# Side-chain preferences of a nanobody against an S-layer protein domain

The target was an S-layer protein C-terminal domain-containing protein from bacterial candidate phyla, possibly represented by a single domain. Its site combined strand residues and adjoining loops with a helical surface bearing charged side chains and leucines.

Target sequence: MSRYFDLHTTVLIVVGHGILPEEEDRPIAYDLKREVNRRGGTSEGHTAVVVTDVWLLNNELGEFFPAIAIGGPGVNALTAQMYEELDIAYSRDQRVFVQVGTDSKRAALWGMDQTTTREAVDVFVKDGLLERFLELVWRRA

Starting nanobody: QVQLVESGGALVQPGGSLRLSCAASGFSVGFYDMRWYRQAPGKEREWVAGMKSLGGGTSYEDSVKGRFTISRDDARNTVYLQMNSLKPEDTAVYYCNVEMSEDYWGQGTQVTVSS

In silico complex, binder last:
């Protein structure tokens, strides 16, 4: 099951397993993948890979990867595992949530449906939270 | 939505102290660059102090260094400006600001330093 991903340069973008997350959240995850890759250092091998929550939670090294979960706790098992402990960096009307660990390499981006989940990802990217996350993840020291 | 509410402004004598508060909602103050500005009558709004996100540090306008301290309380989601050794030239409306894709401002709180 393990792929040869570099633990120091790879960010996992994690979508829920199932028909709805595959149809609704995976396209959003690929949009975020492009944004992560645009910010990565080519010589440093910084990249993003989209995986499922099942793959991550069953991978022996999964806990060591930086990970951004897309989709709420009802459809994404990684979000369900961590959403109560992650700080809420931004929220709107209890429908949009952008959650980022202050000293962890984890984030959860989700809403009540595809539209609000896309809004969460847009906020994460446009408000500079992605840059701040990647500074923590790819920091040399 | 994003909202900032300043409080703590008052009339104070020269040499006195005040602490201003900026209560934030819709976001967590630790994840964004937070700033204080002030605007005296007939002047442009000017930057006073800033606090960068994620422990990136604080900075101050030269005339307030050593007298003013910006800080935050993450549990209360509030940013503070501690103002010591106040001078008449510190008289202004003080504004809290958060820098996102666009700037958001509070309504301001009046500080008056006068005998």
């Amino acid at each position: 099951m393990s792929r040869y991903f570099d633990l120091h340069t790879t960010v996992l973008i994690v979508v829920g397993h199932g028909i709805l997350p595959e149809e609704e959240d995976r396209p959003i995850a690929y949009d975020l993948k492009r944004e992560v890759n645009r910010r990565g250092g080519t010589s440093e091998g910084h990249t993003a890979v989209v995986v499922t929550d099942v793959w991550l939670l069953n991978n022996e090294l999964g806990e060591f990867f930086p990970a951004i979960a897309i989709g709420g706790p009802g459809v994404n098992a990684l979000t369900a595992q961590m959403y109560e402990e992650l700080d809420i960096a931004y929220s709107r009307d209890q429908r949009v949530f952008v959650q980022v660990g202050t000293d962890s390499k984890r984030a959860a981006l989700w809403g009540m449906d595809q539209t609000t989940t896309r809004e969460a990802v847009d906020v994460f990217v446009k408000d500079g939270l992605l840059e701040r996350f990647l500074e923590l993840v790819w920091r040399r020291a | 939505q994003v909202q900032l509410v300043e409080s703590g402004g008052a009339l104070v004598q020269p040499g006195g102290s005040l602490r201003l508060s900026c209560a934030a909602s819709g976001f967590s103050v630790g994840f964004y660059d937070m700033r204080w500005y002030r605007q005296a009558p007939g002047k442009e709004r000017e930057w006073v102090a800033g606090m960068k996100s994620l422990g990136g540090g604080t900075s101050y306008e030269d005339s307030v260094k050593g007298r003013f301290t910006i800080s935050r309380d993450d549990a209360r989601n509030t940013v503070y400006l501690q103002m010591n050794s106040l001078k008449p030239e510190d008289t202004a409306v003080y504004y809290c600001n958060v820098e996102m894709s666009e700037d958001y401002w509070g309504q301001g709180t009046q500080v008056t330093v006068s005998s």

All structures and effects on binding were model predictions, best read as informed guesses rather than measurements. Residues were numbered sequentially along each chain, not by an antibody scheme. Each mutant was built on, and compared with, the best design so far, called the template.

## CDR1 and the target's strands

The first mutant, F27→P, replaced a binder residue that only grazed target A89 and Y90. It ranked worse and could not be placed reliably. Proline may have distorted the backbone between binder G26 and S28, both of which hydrogen-bonded to the target's main chain.

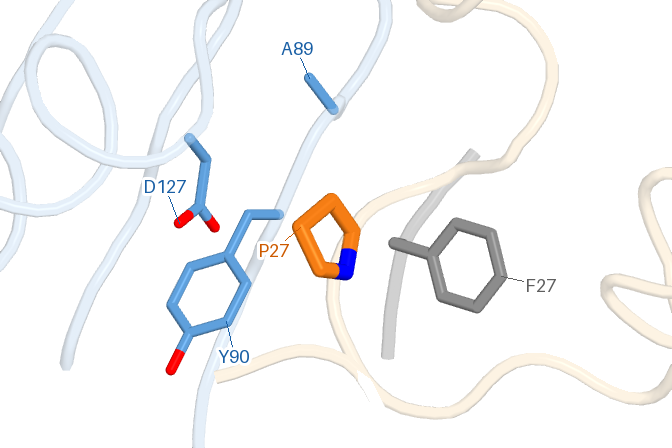
F27→P beside target A89, Y90 and D127, with the old side chain gray, the new one orange and target residues blue. Throughout, dashed lines are the polar contacts of just the one model drawn; the description keeps to bonds found in a majority of the models.

The next mutant combined S28→F and F31→L. Binder S28 had hydrogen-bonded to the backbone of target I88 and A89, while F31 lay against target D87, A89, V100, T102 and L129. The pair came out behind in the prediction, with no dependable binding geometry. Either added bulk at 28 or the missing ring at 31 could have been responsible.

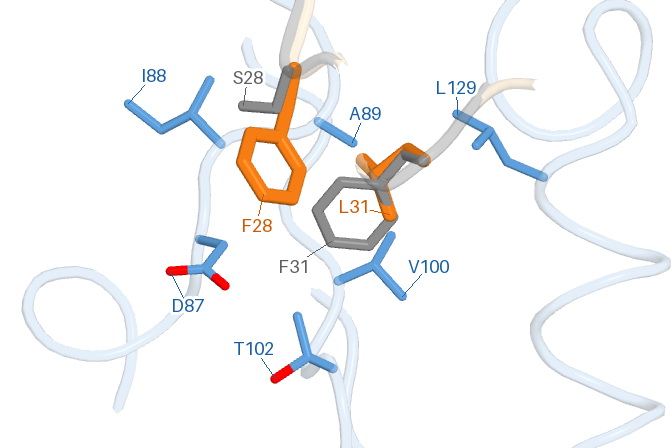
S28→F and F31→L, laid onto the earlier pose, with target D87, I88, A89, V100, T102 and L129.

## The aromatic positions of CDR1 and their neighbours

Y32→F removed the hydroxyl from a binder ring that rested on target D127 and L129 and hydrogen-bonded to D127. This was predicted to strengthen binding, and the mutant became the template. Phenylalanine kept both packing contacts, suggesting that the hydrogen bond had not repaid the cost of taking the hydroxyl out of water.

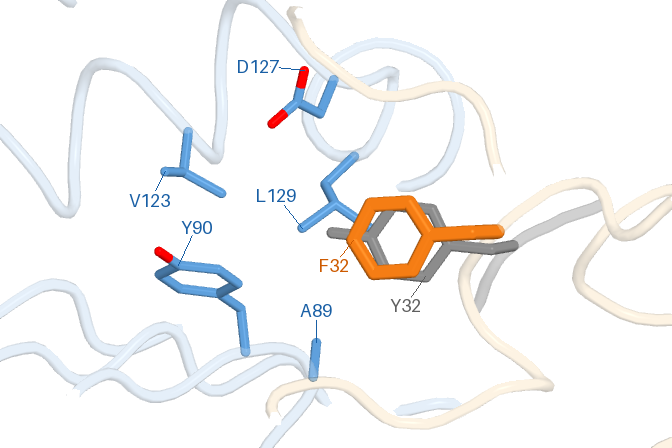
Y32→F with target A89, Y90, V123, D127 and L129.

F31→Y was then paired with S101→Y in CDR3. Binder F31 occupied the patch around target V100 and L129, and S101 hydrogen-bonded to target D127 through both backbone and side chain. The mutant ranked far worse and had no convincing pose. Tyrosine may have been too large for the serine's place, although neither replacement was tested alone.

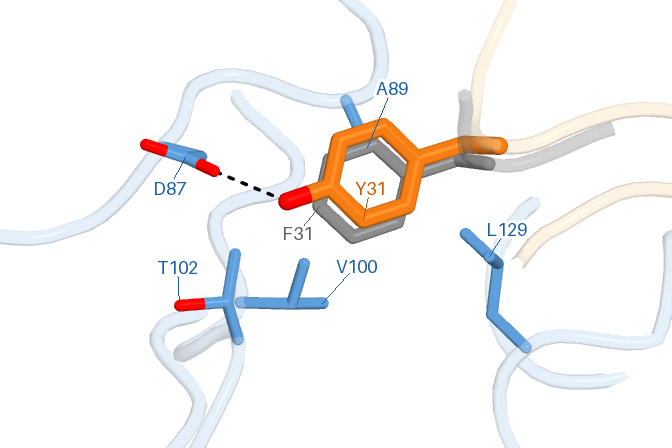
F31→Y with target D87, A89, V100, T102 and L129.

F32→L exchanged the binder ring lying on target D127 and L129 for a branched side chain. The mutant fell far behind in the prediction, and its placement was uncertain. Hydrophobicity alone seemed insufficient here, perhaps because leucine lacked the ring's flat face and reach.

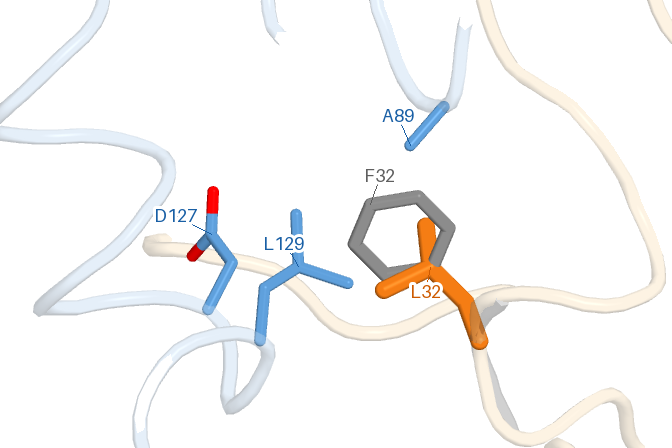
F32→L, laid onto the earlier pose, with target A89, D127 and L129.

G26→V and F31→V altered the binder glycine whose backbone paired with target S91 and the ring that spanned A89, V100 and L129. Together they were predicted to weaken binding greatly, leaving no trustworthy complex. Valine probably covered too little surface at 31, but strain at 26 could also have contributed.

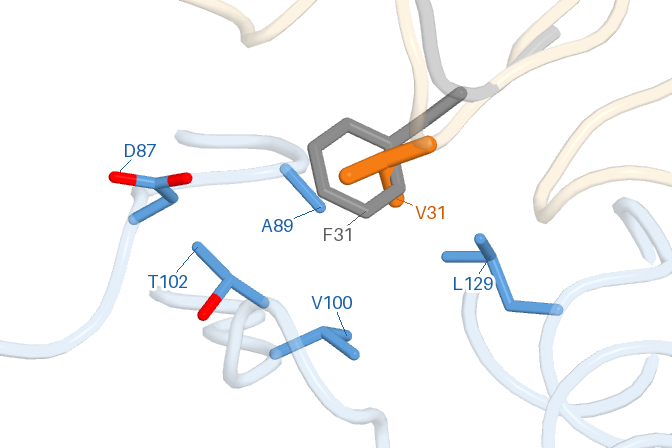
F31→V with target D87, A89, V100, T102 and L129.

F31→L with F32→L removed both binder rings that met target L129. This mutant ranked far worse, again without a settled orientation. Because F32→L had done comparable harm alone, the result said little about position 31.

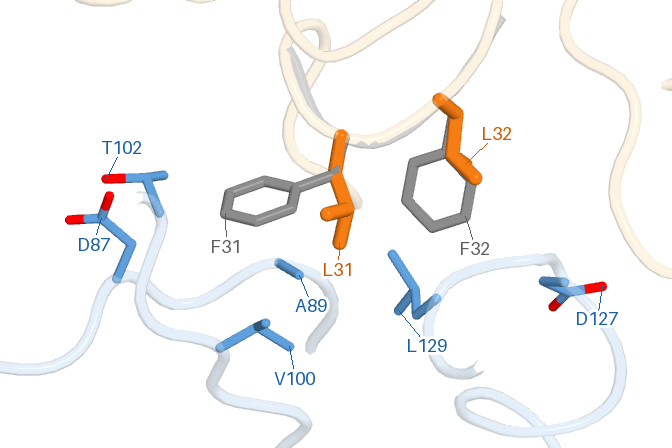
F31→L and F32→L, laid onto the earlier pose, with target D87, A89, V100, T102, D127 and L129.

The following mutant carried G30→L and F31→Y. Binder G30 had made no lasting contact, whereas F31 reached from target D87 to L129. The combination came out ahead in the prediction and was adopted as the template. L30 leaned on target T102. Y31 kept the old contacts, added G101, and hydrogen-bonded to D87, to the T102 backbone and, through its own backbone, to R132. These gains apparently outweighed the loss of binder S28's bond to target I88 and binder D33's salt bridge to target R132. Tyrosine could therefore fit at 31, which cast suspicion on S101→Y in the earlier pairing.

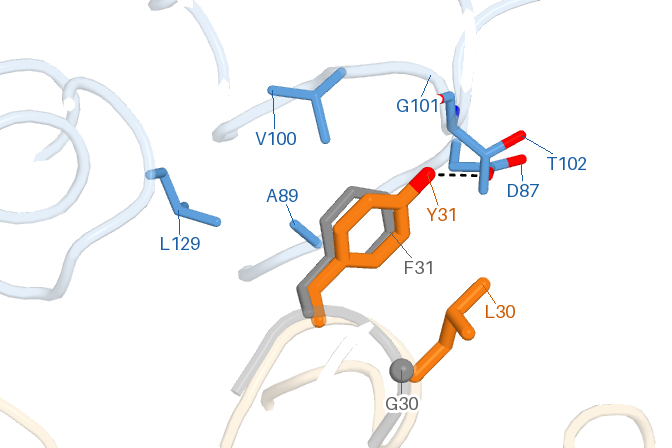
G30→L and F31→Y with target D87, A89, V100, G101, T102 and L129.

F27→W and Y31→W enlarged two binder rings, the first now resting on target Y90 and the second bonded to D87 and T102. The mutant ranked far worse. W27 only brushed A89 and Y90, while W31 lay against A89, V100, T102, L129 and R132, keeping the backbone bond to R132 but losing the other two. The D33 salt bridge returned, and binder Q1 bonded to target D93. Poorer packing at 27 or lost bonds at 31 might have explained the drop.

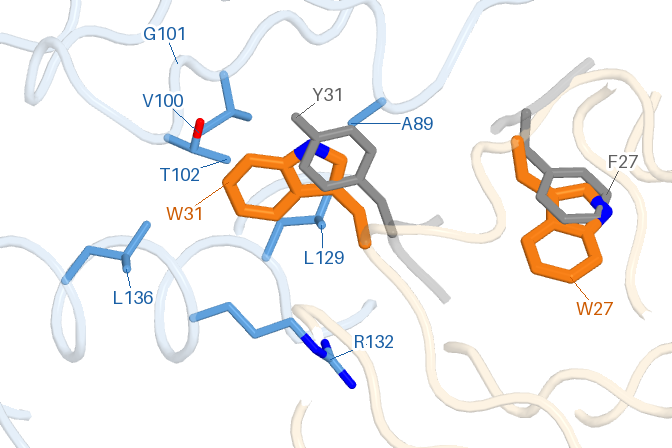
F27→W and Y31→W with target A89, V100, G101, T102, L129, R132 and L136.

## CDR2 and the helical surface

Y31→W was next combined with S53→W, replacing the hydrogen-bonded tyrosine and a CDR2 serine that bonded to target R132. The pair was predicted to strengthen binding and became the new template. W31 contacted target A89, V100, G101, T102, L129 and L136. W53 lay along R132, E135 and L136, and binder L54 also reached L136. Broader nonpolar contact plausibly compensated for the lost hydrogen bonds, though the credit could not be divided. Since W31 was acceptable here, F27→W became the likelier liability in the preceding mutant.

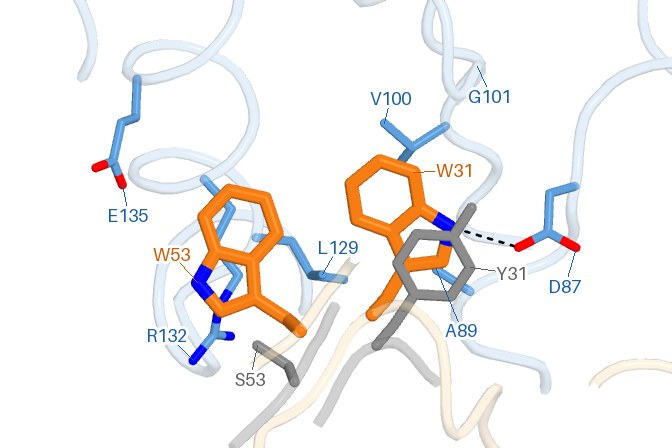
Y31→W and S53→W with target D87, A89, V100, G101, L129, R132 and E135.

## Backbone pairing, CDR1 and CDR3

G26→T and F32→Y changed the binder's backbone partner for target S91 and its ring on D127 and L129. The mutant ranked worse. T26 preserved the pairing and Y32 regained its bond to D127, but binder S101 lost its side-chain bond to that aspartate. The two hydroxyls may have competed, consistent with the earlier preference for phenylalanine, although a cost from threonine was not excluded.

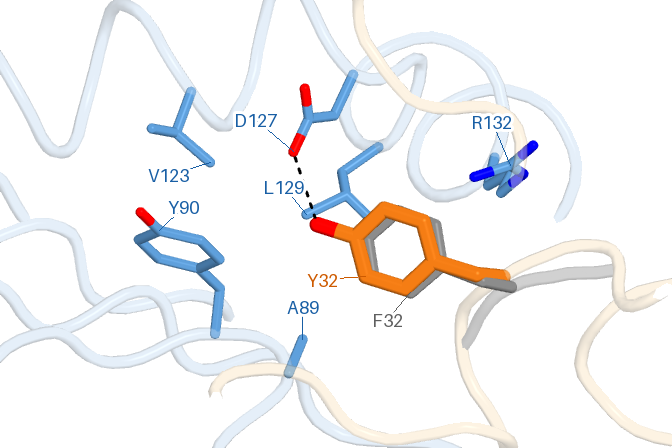
F32→Y with target A89, Y90, V123, D127, L129 and R132.

L30→I and W31→N replaced a binder leucine that now only skimmed target D87 and T102, and the tryptophan stretching from A89 to L136. A large weakening of binding was predicted, with no credible pose. Small, polar asparagine seemed the likelier cause, being poorly suited to this mostly nonpolar patch.

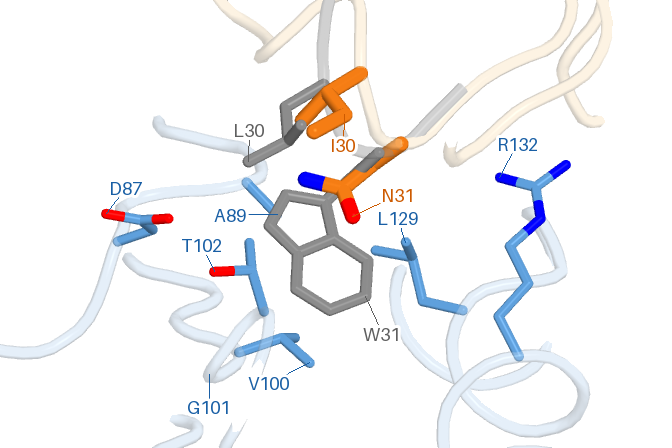
L30→I and W31→N with target D87, A89, V100, G101, T102, L129 and R132.

G26→S added a small side chain where the binder backbone bonded to target S91. The ranking was essentially unchanged, and the template kept glycine. The bond persisted, as might be expected of a main-chain interaction.

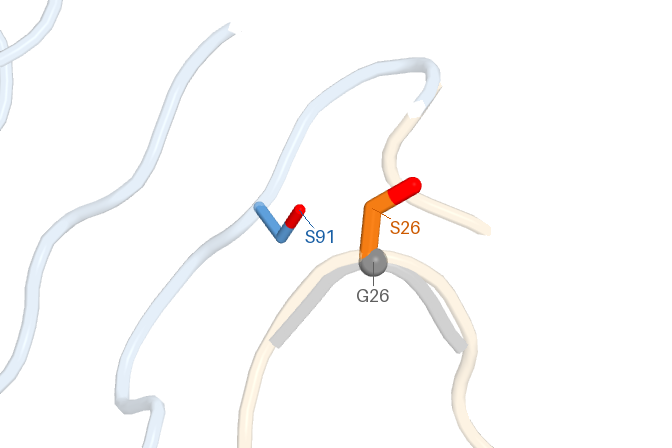
G26→S with target S91.

S101→K replaced the binder serine that touched target K126 and hydrogen-bonded to D127. Lysine came out behind in the prediction. Only the backbone bond survived, and no salt bridge formed. The long side chain was probably unable to reproduce serine's close bond, and K126 may have repelled it.

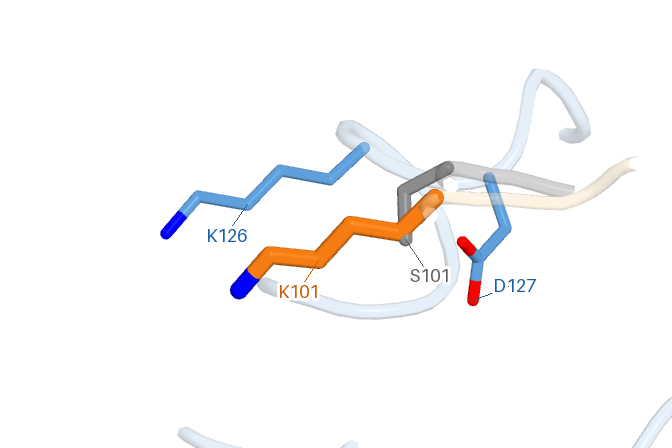
S101→K with target K126 and D127.

S28→I and D33→E changed a binder serine that packed and backbone-paired with target A89, and an aspartate at the fringe of target R132. The mutant ranked far worse and could not be positioned with confidence. Crowding at 28 would fit both this result and the earlier phenylalanine mutant, but neither isolated it.

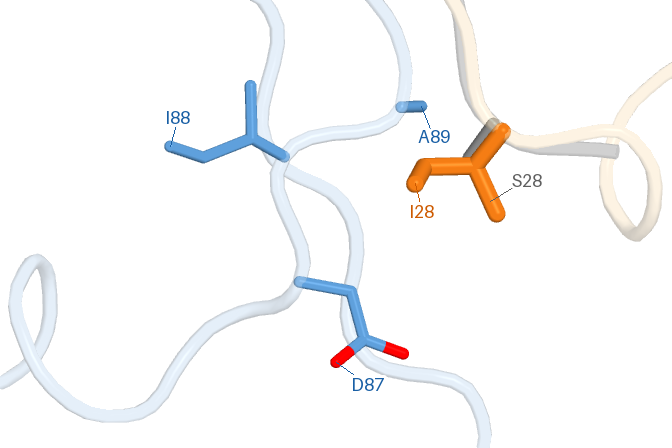
S28→I with target D87, I88 and A89.

## What the target favored

The best design carried G30→L, F31→W, Y32→F and S53→W. It ranked far better than the starting nanobody, and its interface was predicted with moderate confidence.

Final sequence: QVQLVESGGALVQPGGSLRLSCAASGFSVLWFDMRWYRQAPGKEREWVAGMKWLGGGTSYEDSVKGRFTISRDDARNTVYLQMNSLKPEDTAVYYCNVEMSEDYWGQGTQVTVSS

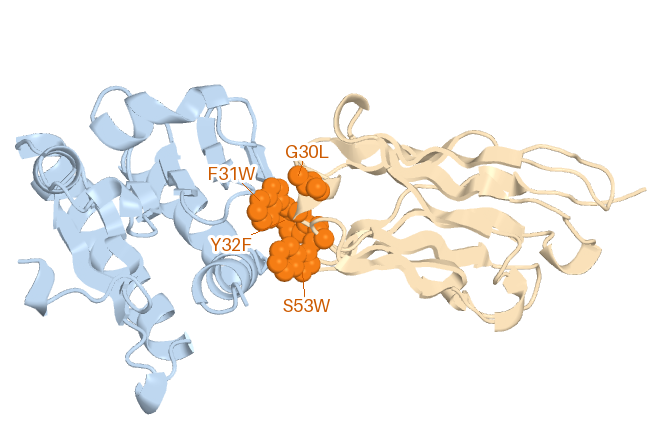
The final complex, with the target pale blue, the binder pale orange and side chains differing from the start as orange spheres.

The predictions favored an aromatic core: a large ring at binder position 31 over target A89, V100 and L129, and phenylalanine at 32 against D127 and L129. W53 and L54 extended this surface to target L136, with W53 also covering R132 and E135. Small residues anchored the edges: glycine or serine at 26 paired with target S91, serine at 28 with A89, and serine at 101 bonded to D127, which binder M100 also touched. L30 was retained but made little contact.

The clearest replacements to avoid were proline at 27, leucine or tyrosine at 32, and lysine at 101. Evidence from paired replacements also argued against non-aromatic residues at 31, tryptophan at 27, and bulk at 28 or 101.